# Substitutions in a minibinder against a CBS domain-containing protein

The target is a CBS domain-containing protein from Nitrospirota.

Target sequence: MVLVSSCMQKDLAWIGPNLPVSTAASIMRCRGVGSLVVMQDGRMIGIVTERDIVHKVIALHRIPEWTRVAAIMSRSVVSIASSRSLYEAADLMSRARIRHLPVEEADGVVGIFSARDLLRPLAIDDL

Starting binder sequence: SRAAKMKQLRKFGKEIRRLAKGDEDDEEEDEEFDRAFPSDDQLINYLLTKASPLVRAVARDILQNQ

Here is the predicted structure of the unmutated complex.
């Protein structure tokens, strides 16, 4: 059985809710990730994605330096335990209509698994 | 049972297609999926040979373990 823990990125990328979207975009670029967990007081309170920045900031002509992460983040965050199978992760993402799935362990969020990770093409042909 | 494995595999294939396309109309996409893979053998071949490495690994797990 292929587990989420075997495939997830373990270096959690995160941001505070009161930081600007421009900072979120910089972190996404520097870390090579498409989403950040939004953390406040040691707890996950949301998720913000590249799609959020495009659709809720750029497309609406808002200023990224003046727009806070909390203003565009998704607050109803569905997560999965790292011990769950990739089948369960795919099922959850499909049913919840989400593309980014925070991964939890006993003491909190440890990573993010994404539809892009699941759908990544064969590496042999990319050599 | 084999019937239960194939039901699970077909559900998985539909979920993967929906994730790839991002469409919101699940019924219409599921009908198109069934038309594209009308037999169990066609579905198995697609998921084991043409899907991404992780999708293939999950498909194998379903067929072997349930």
């Amino acid at each position: 059985m292929v587990l989420v823990s075997s495939c997830m990125q373990k270096d959690l990328a995160w941001i505070g809710p009161n930081l600007p979207v421009s900072t979120a975009a910089s972190i996404m670029r520097c870390r090579g990730v498409g989403s950040l967990v939004v953390m406040q007081d040691g707890r996950m309170i949301g998720i913000v994605t590249e799609r959020d920045i495009v659709h809720k900031v750029i497309a609406l002509h808002r200023i990224p330096e003046w727009t806070r992460v909390a203003a565009i983040m998704s607050r109803s965050v569905v997560s999965i335990a790292s011990s769950r199978s990739l089948y369960e992760a795919a099922d959850l993402m499909s049913r919840a209509r989400i593309r980014h799935l925070p991964v939890e362990e006993a003491d909190g969020v440890v990573g993010i698994f994404s539809a892009r990770d699941l759908l990544r093409p064969l590496a042999i042909d990319d050599l | 049972s084999r019937a239960a494995k194939m039901k699970q595999l077909r559900k998985f294939g539909k979920e993967i297609r929906r994730l790839a396309k991002g469409d919101e109309d699940d019924e219409e996409e599921d009908e198109e999926f069934d038309r594209a893979f009308p037999s169990d053998d066609q579905l198995i071949n697609y998921l084991l040979t043409k899907a991404s490495p992780l999708v293939r690994a999950v498909a194998r797990d379903i067929l072997q373990n349930q």

All structures and outcomes described here are computed predictions, not measurements.

## 1. F12M and E24D

Substituting F12M and E24D in the starting binder gives a far poorer predicted binder, so the start remains the current lead. Originally, F12 in helix 1 rests against target Y87 and A90, while loop residue E24 only grazes target R97. The variant cannot be placed reliably on the target. Losing the aromatic ring is a plausible cause, but the two effects cannot be separated.

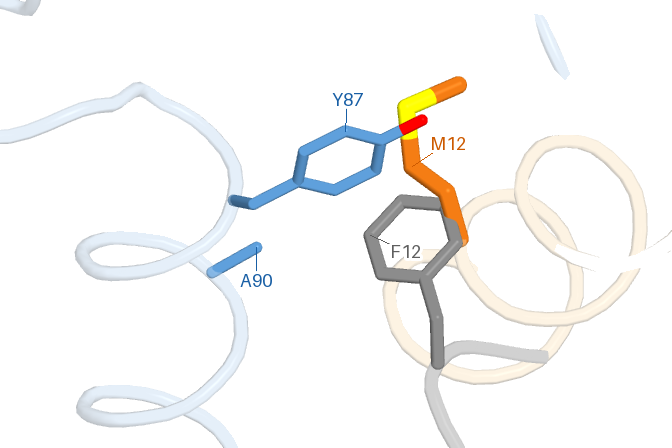
F12M beside target Y87 and A90, with the old side chain gray, the new one orange and target residues blue. Dashes in these pictures mark polar contacts in a single prediction; the discussion ignores those that don't recur across predictions.

## 2. E15S

E15S is strongly favored by the calculation and becomes the current lead. The glutamate in helix 1 lies against target D91 and S94, putting two negative charges close together. Serine only brushes target A90, D91 and S94, so relief of charge repulsion probably outweighs the lost contact.

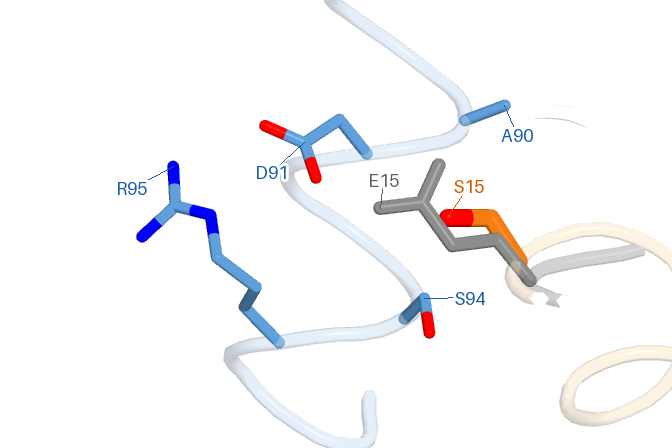
E15S with target A90, D91, S94 and R95.

## 3. D26N

D26N ranks about level with the current lead and is not kept. Aspartate in helix 2 forms a salt bridge with target R97, whereas neutral asparagine hardly reaches target S94 and R97. The bridge seems to add little, as is common for charges exposed to water.

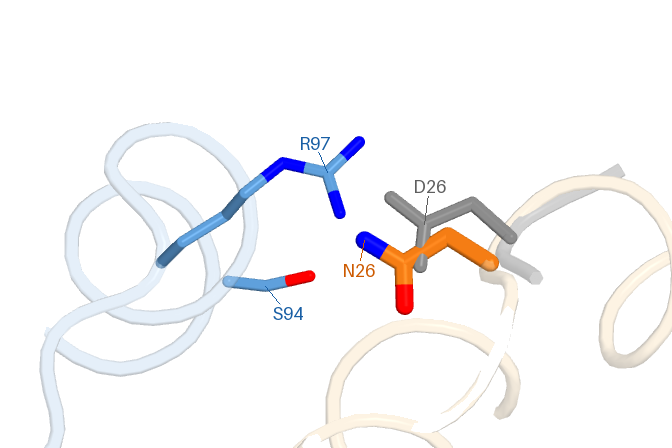
D26N near target S94 and R97.

## 4. L54Q

With L54Q, predicted affinity is lower, and leucine stays. From helix 4, it nestles among target C7, L86 and L118. Glutamine retains only L86, and binder P53 loses contact with target L122. A polar amide appears ill suited to this hydrophobic patch.

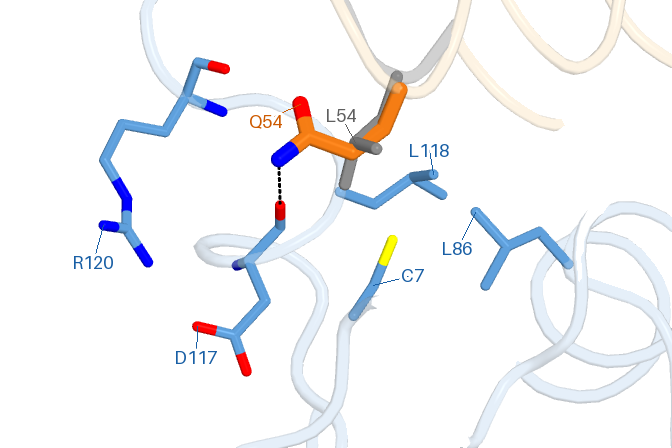
L54Q among target C7, L86, D117, L118 and R120.

## 5. Q8V

Q8V leaves the prediction essentially unchanged and is not adopted. Either side chain leans on target Y87 from helix 1, although with valine, binder I62 loses its own contact with that ring. Position 8 apparently does not require an amide.

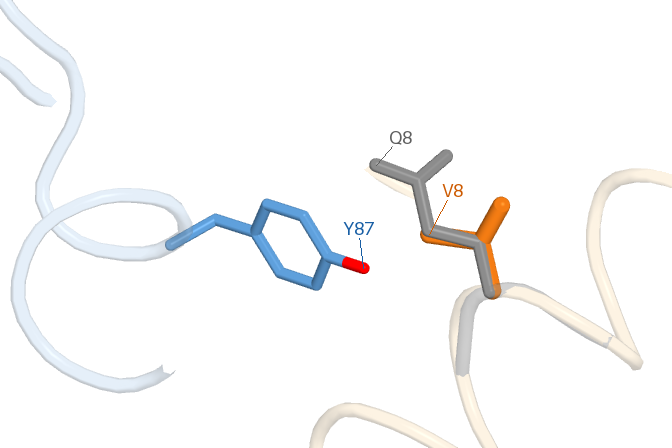
Q8V beside target Y87.

## 6. K11H and L48T

The K11H and L48T variant comes out ahead in the prediction, and both substitutions are carried forward. In helix 1, lysine's salt bridge with target D91 becomes a hydrogen bond from histidine. Position 48, in helix 3, has no consistent target contact before or after. This suggests histidine as the contributor, though an indirect effect of threonine remains possible.

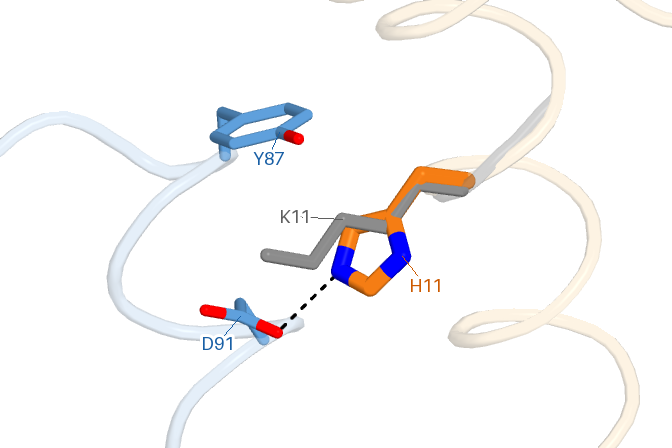
K11H with target Y87 and D91.

## 7. V58M and I62L

Together, V58M and I62L rank far lower and are dropped. In helix 4, methionine keeps valine's contacts with target L86 and Y87 and also reaches V2 and L118. Leucine stays against target Y87, and both new residues make backbone hydrogen bonds with it. However, binder Q8 loses target Y87, and binder F12 loses target A90. The reshaped helix 4 side chains may gain contact at the expense of helix 1.

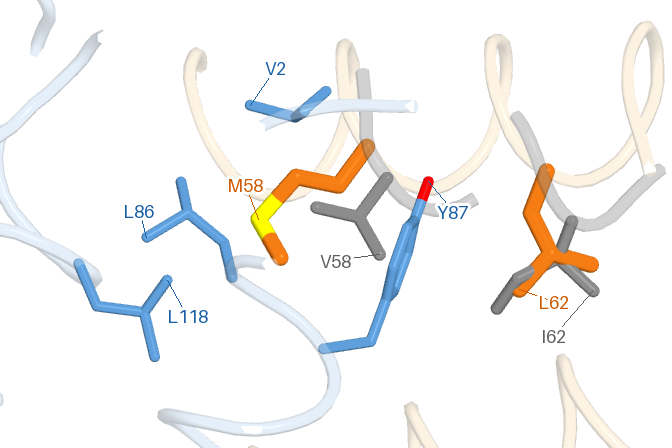
V58M and I62L with target V2, L86, Y87 and L118.

## 8. F12L

The calculation strongly disfavors F12L, so phenylalanine is retained. Leucine still meets target Y87 but no longer reaches A90. Binder L19 also loses target A90, while binder H11 gains contact with target Y87. Hydrophobicity alone seems insufficient here: the larger, flat ring may be needed to span the site.

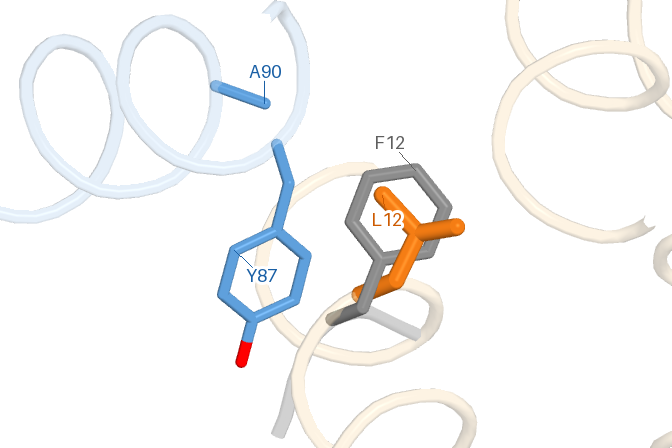
F12L beside target Y87 and A90.

## 9. H11K, R56A, A57G and D61E

Combining H11K, R56A, A57G and D61E lowers predicted affinity, and the current lead stands. Lysine restores the salt bridge with target D91, while positions 56 and 57 give up faint contacts with target L122 and V2, respectively. E61 keeps aspartate's interactions with target M1 and adds a hydrogen bond to the V2 backbone. Losing histidine or loosening helix 4 with glycine could explain the decline, but neither is isolated.

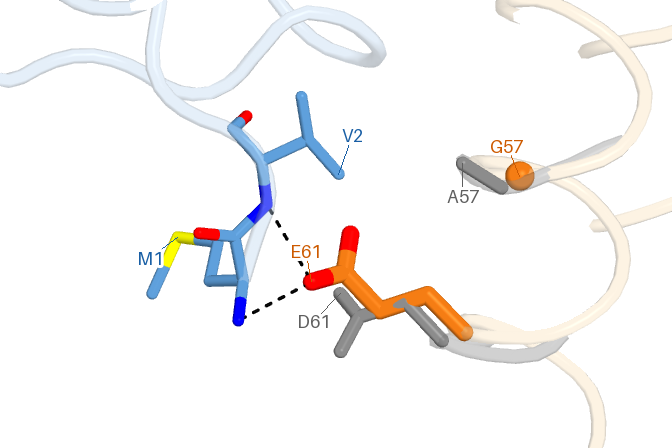
D61E and A57G near target M1 and V2.

## 10. A20M, D26N, S52A and N65Q

The variant with A20M, D26N, S52A and N65Q ranks higher and becomes the current lead. Methionine settles against target L119, which A20 scarcely reached, and binder I16 gains contact there too. A52 stays against target L119 but lacks serine's hydrogen bond to the L118 backbone. N26 gives up the bridge to target R97, and position 65 has no lasting contact either way. Fuller hydrophobic coverage of target L119 is a reasonable explanation, though no single substitution can be credited.

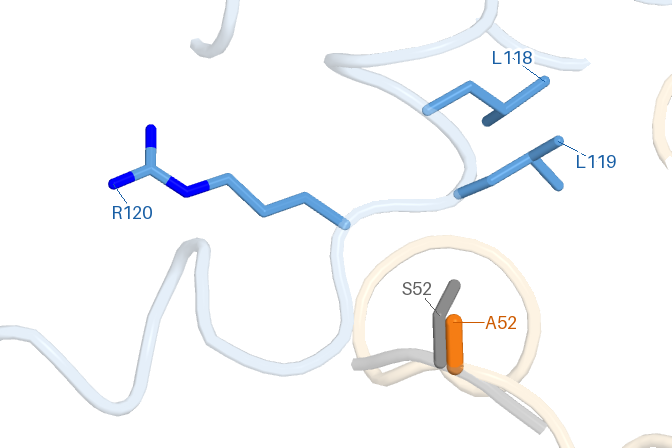
S52A with target L118, L119 and R120.

## 11. F12A and L19I

F12A with L19I falls far behind in the prediction and is discarded. In the current lead, F12 covers target Y87 and A90, while L19 contacts target A90, M93 and S94 and makes a backbone hydrogen bond with R99. The variant yields no trustworthy model of the complex. Removing the ring probably hurts, as F12L suggests, and isoleucine's branching near the backbone may add to the cost.

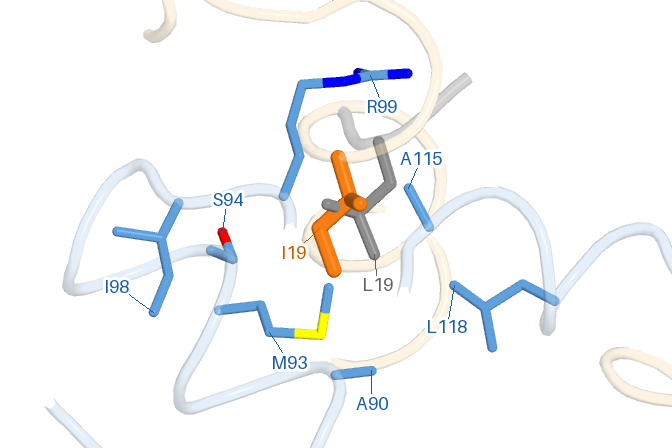
L19I among target A90, M93, S94, I98, R99, A115 and L118.

## 12. L54H and A57V

Predicted affinity is much lower with L54H and A57V, and neither is kept. Histidine preserves leucine's contacts with target C7, L86 and L118 and adds a hydrogen bond to the D117 backbone. Valine engages target V2 more fully than alanine, but binder D61 no longer rests on target M1. As with L54Q, placing polar atoms in a hydrophobic patch may be costly, although valine could share the blame.

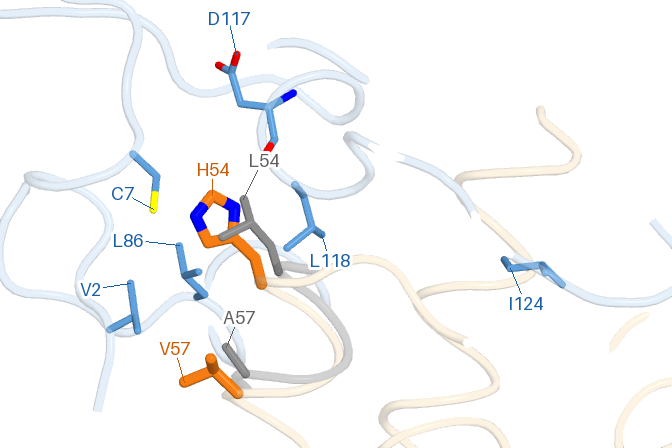
L54H and A57V with target V2, C7, L86, D117, L118 and I124.

## 13. S15A, R18H, N26G and I62D

The combination of S15A, R18H, N26G and I62D is heavily disfavored by the calculation, leaving the current lead in place. Beforehand, R18 hydrogen-bonds to target S94, I62 lies against target Y87, and S15 and N26 make only marginal contact. The variant's placement is too uncertain to interpret. A charge replacing I62, a lost hydrogen bond or glycine in helix 2 could each contribute.

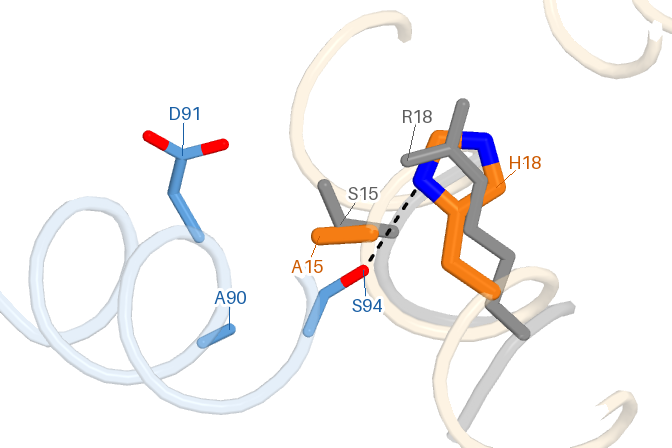
S15A and R18H near target A90, D91 and S94.

## 14. L19S

L19S makes a much poorer predicted binder and is set aside. Leucine fits against target A90, M93 and S94, whereas serine merely skims them and lacks the backbone hydrogen bond with R99. Binder S15, M20 and V58 gain contacts with target A90, A115 and V2, respectively, but these apparently cannot replace leucine's hydrophobic bulk.

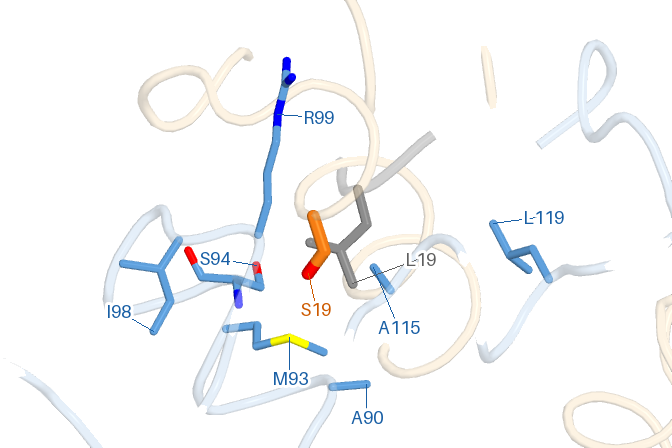
L19S among target A90, M93, S94, I98, R99, A115 and L119.

## 15. S15Y

S15Y ranks far below the current lead, so serine stays. Tyrosine makes fuller contact with target S94, but binder R18 loses its hydrogen bond there, and binder L19 loses target A90 and M93. The large ring probably crowds out its neighbours.

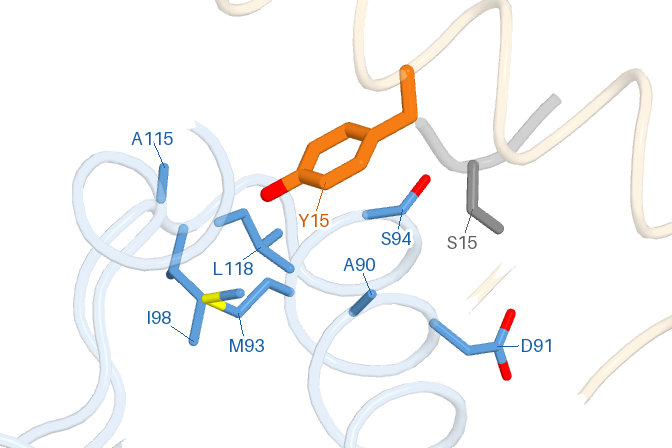
S15Y with target A90, D91, M93, S94, I98, A115 and L118.

## 16. I62N

I62N comes out far behind in the prediction and is rejected. Isoleucine sits against target Y87, while asparagine finds no stable partner. Binder H11 and V58 gain contacts with target D91 and V2, and binder D61 gains a hydrogen bond to the target M1 backbone. These seem not to offset losing a nonpolar surface against the tyrosine ring.

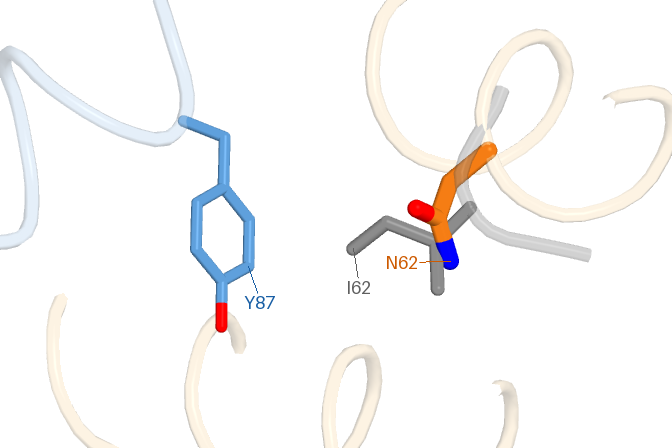
I62N beside target Y87.

## The final design and what the target wants

The best design is variant 10, carrying K11H, E15S, A20M, D26N, L48T, S52A and N65Q. It ranks far higher than the start, and its interface is predicted with confidence.

Final binder sequence: SRAAKMKQLRHFGKSIRRLMKGDEDNEEEDEEFDRAFPSDDQLINYLTTKAAPLVRAVARDILQQQ

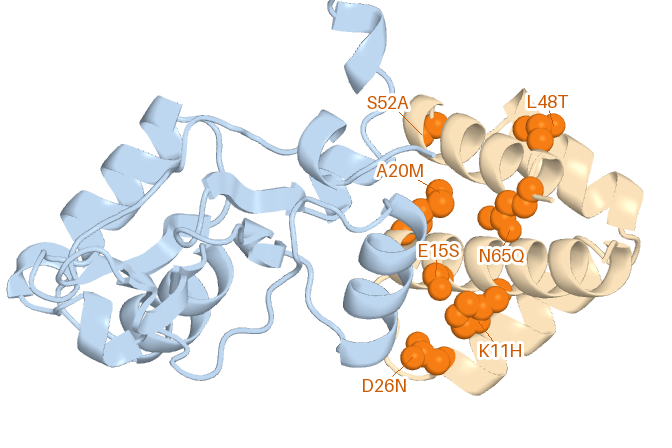
The final complex, with the target pale blue, the binder pale orange and side chains that differ from the start as orange spheres.

The predictions favor a hydrophobic face built from binder helices 1 and 4. Its best-supported features are aromatic F12 across target Y87 and A90, and three aliphatic side chains: L19 against target A90, M93 and S94; L54 among target C7, L86 and L118; and I62 on target Y87. Binder I16, M20 and A52 cover target L119, and V58 adjoins target L86 and Y87, though their individual contributions are untested.

Near target D91, the calculation prefers a small, uncharged serine at binder position 15 and, less certainly, histidine at 11. The salt bridges from positions 11 and 26 appear dispensable. The predictions argue against acidic or bulky residues at 15, smaller side chains at 12, polar ones at 19, 54 or 62, and added contacts that displace those of F12 or L19.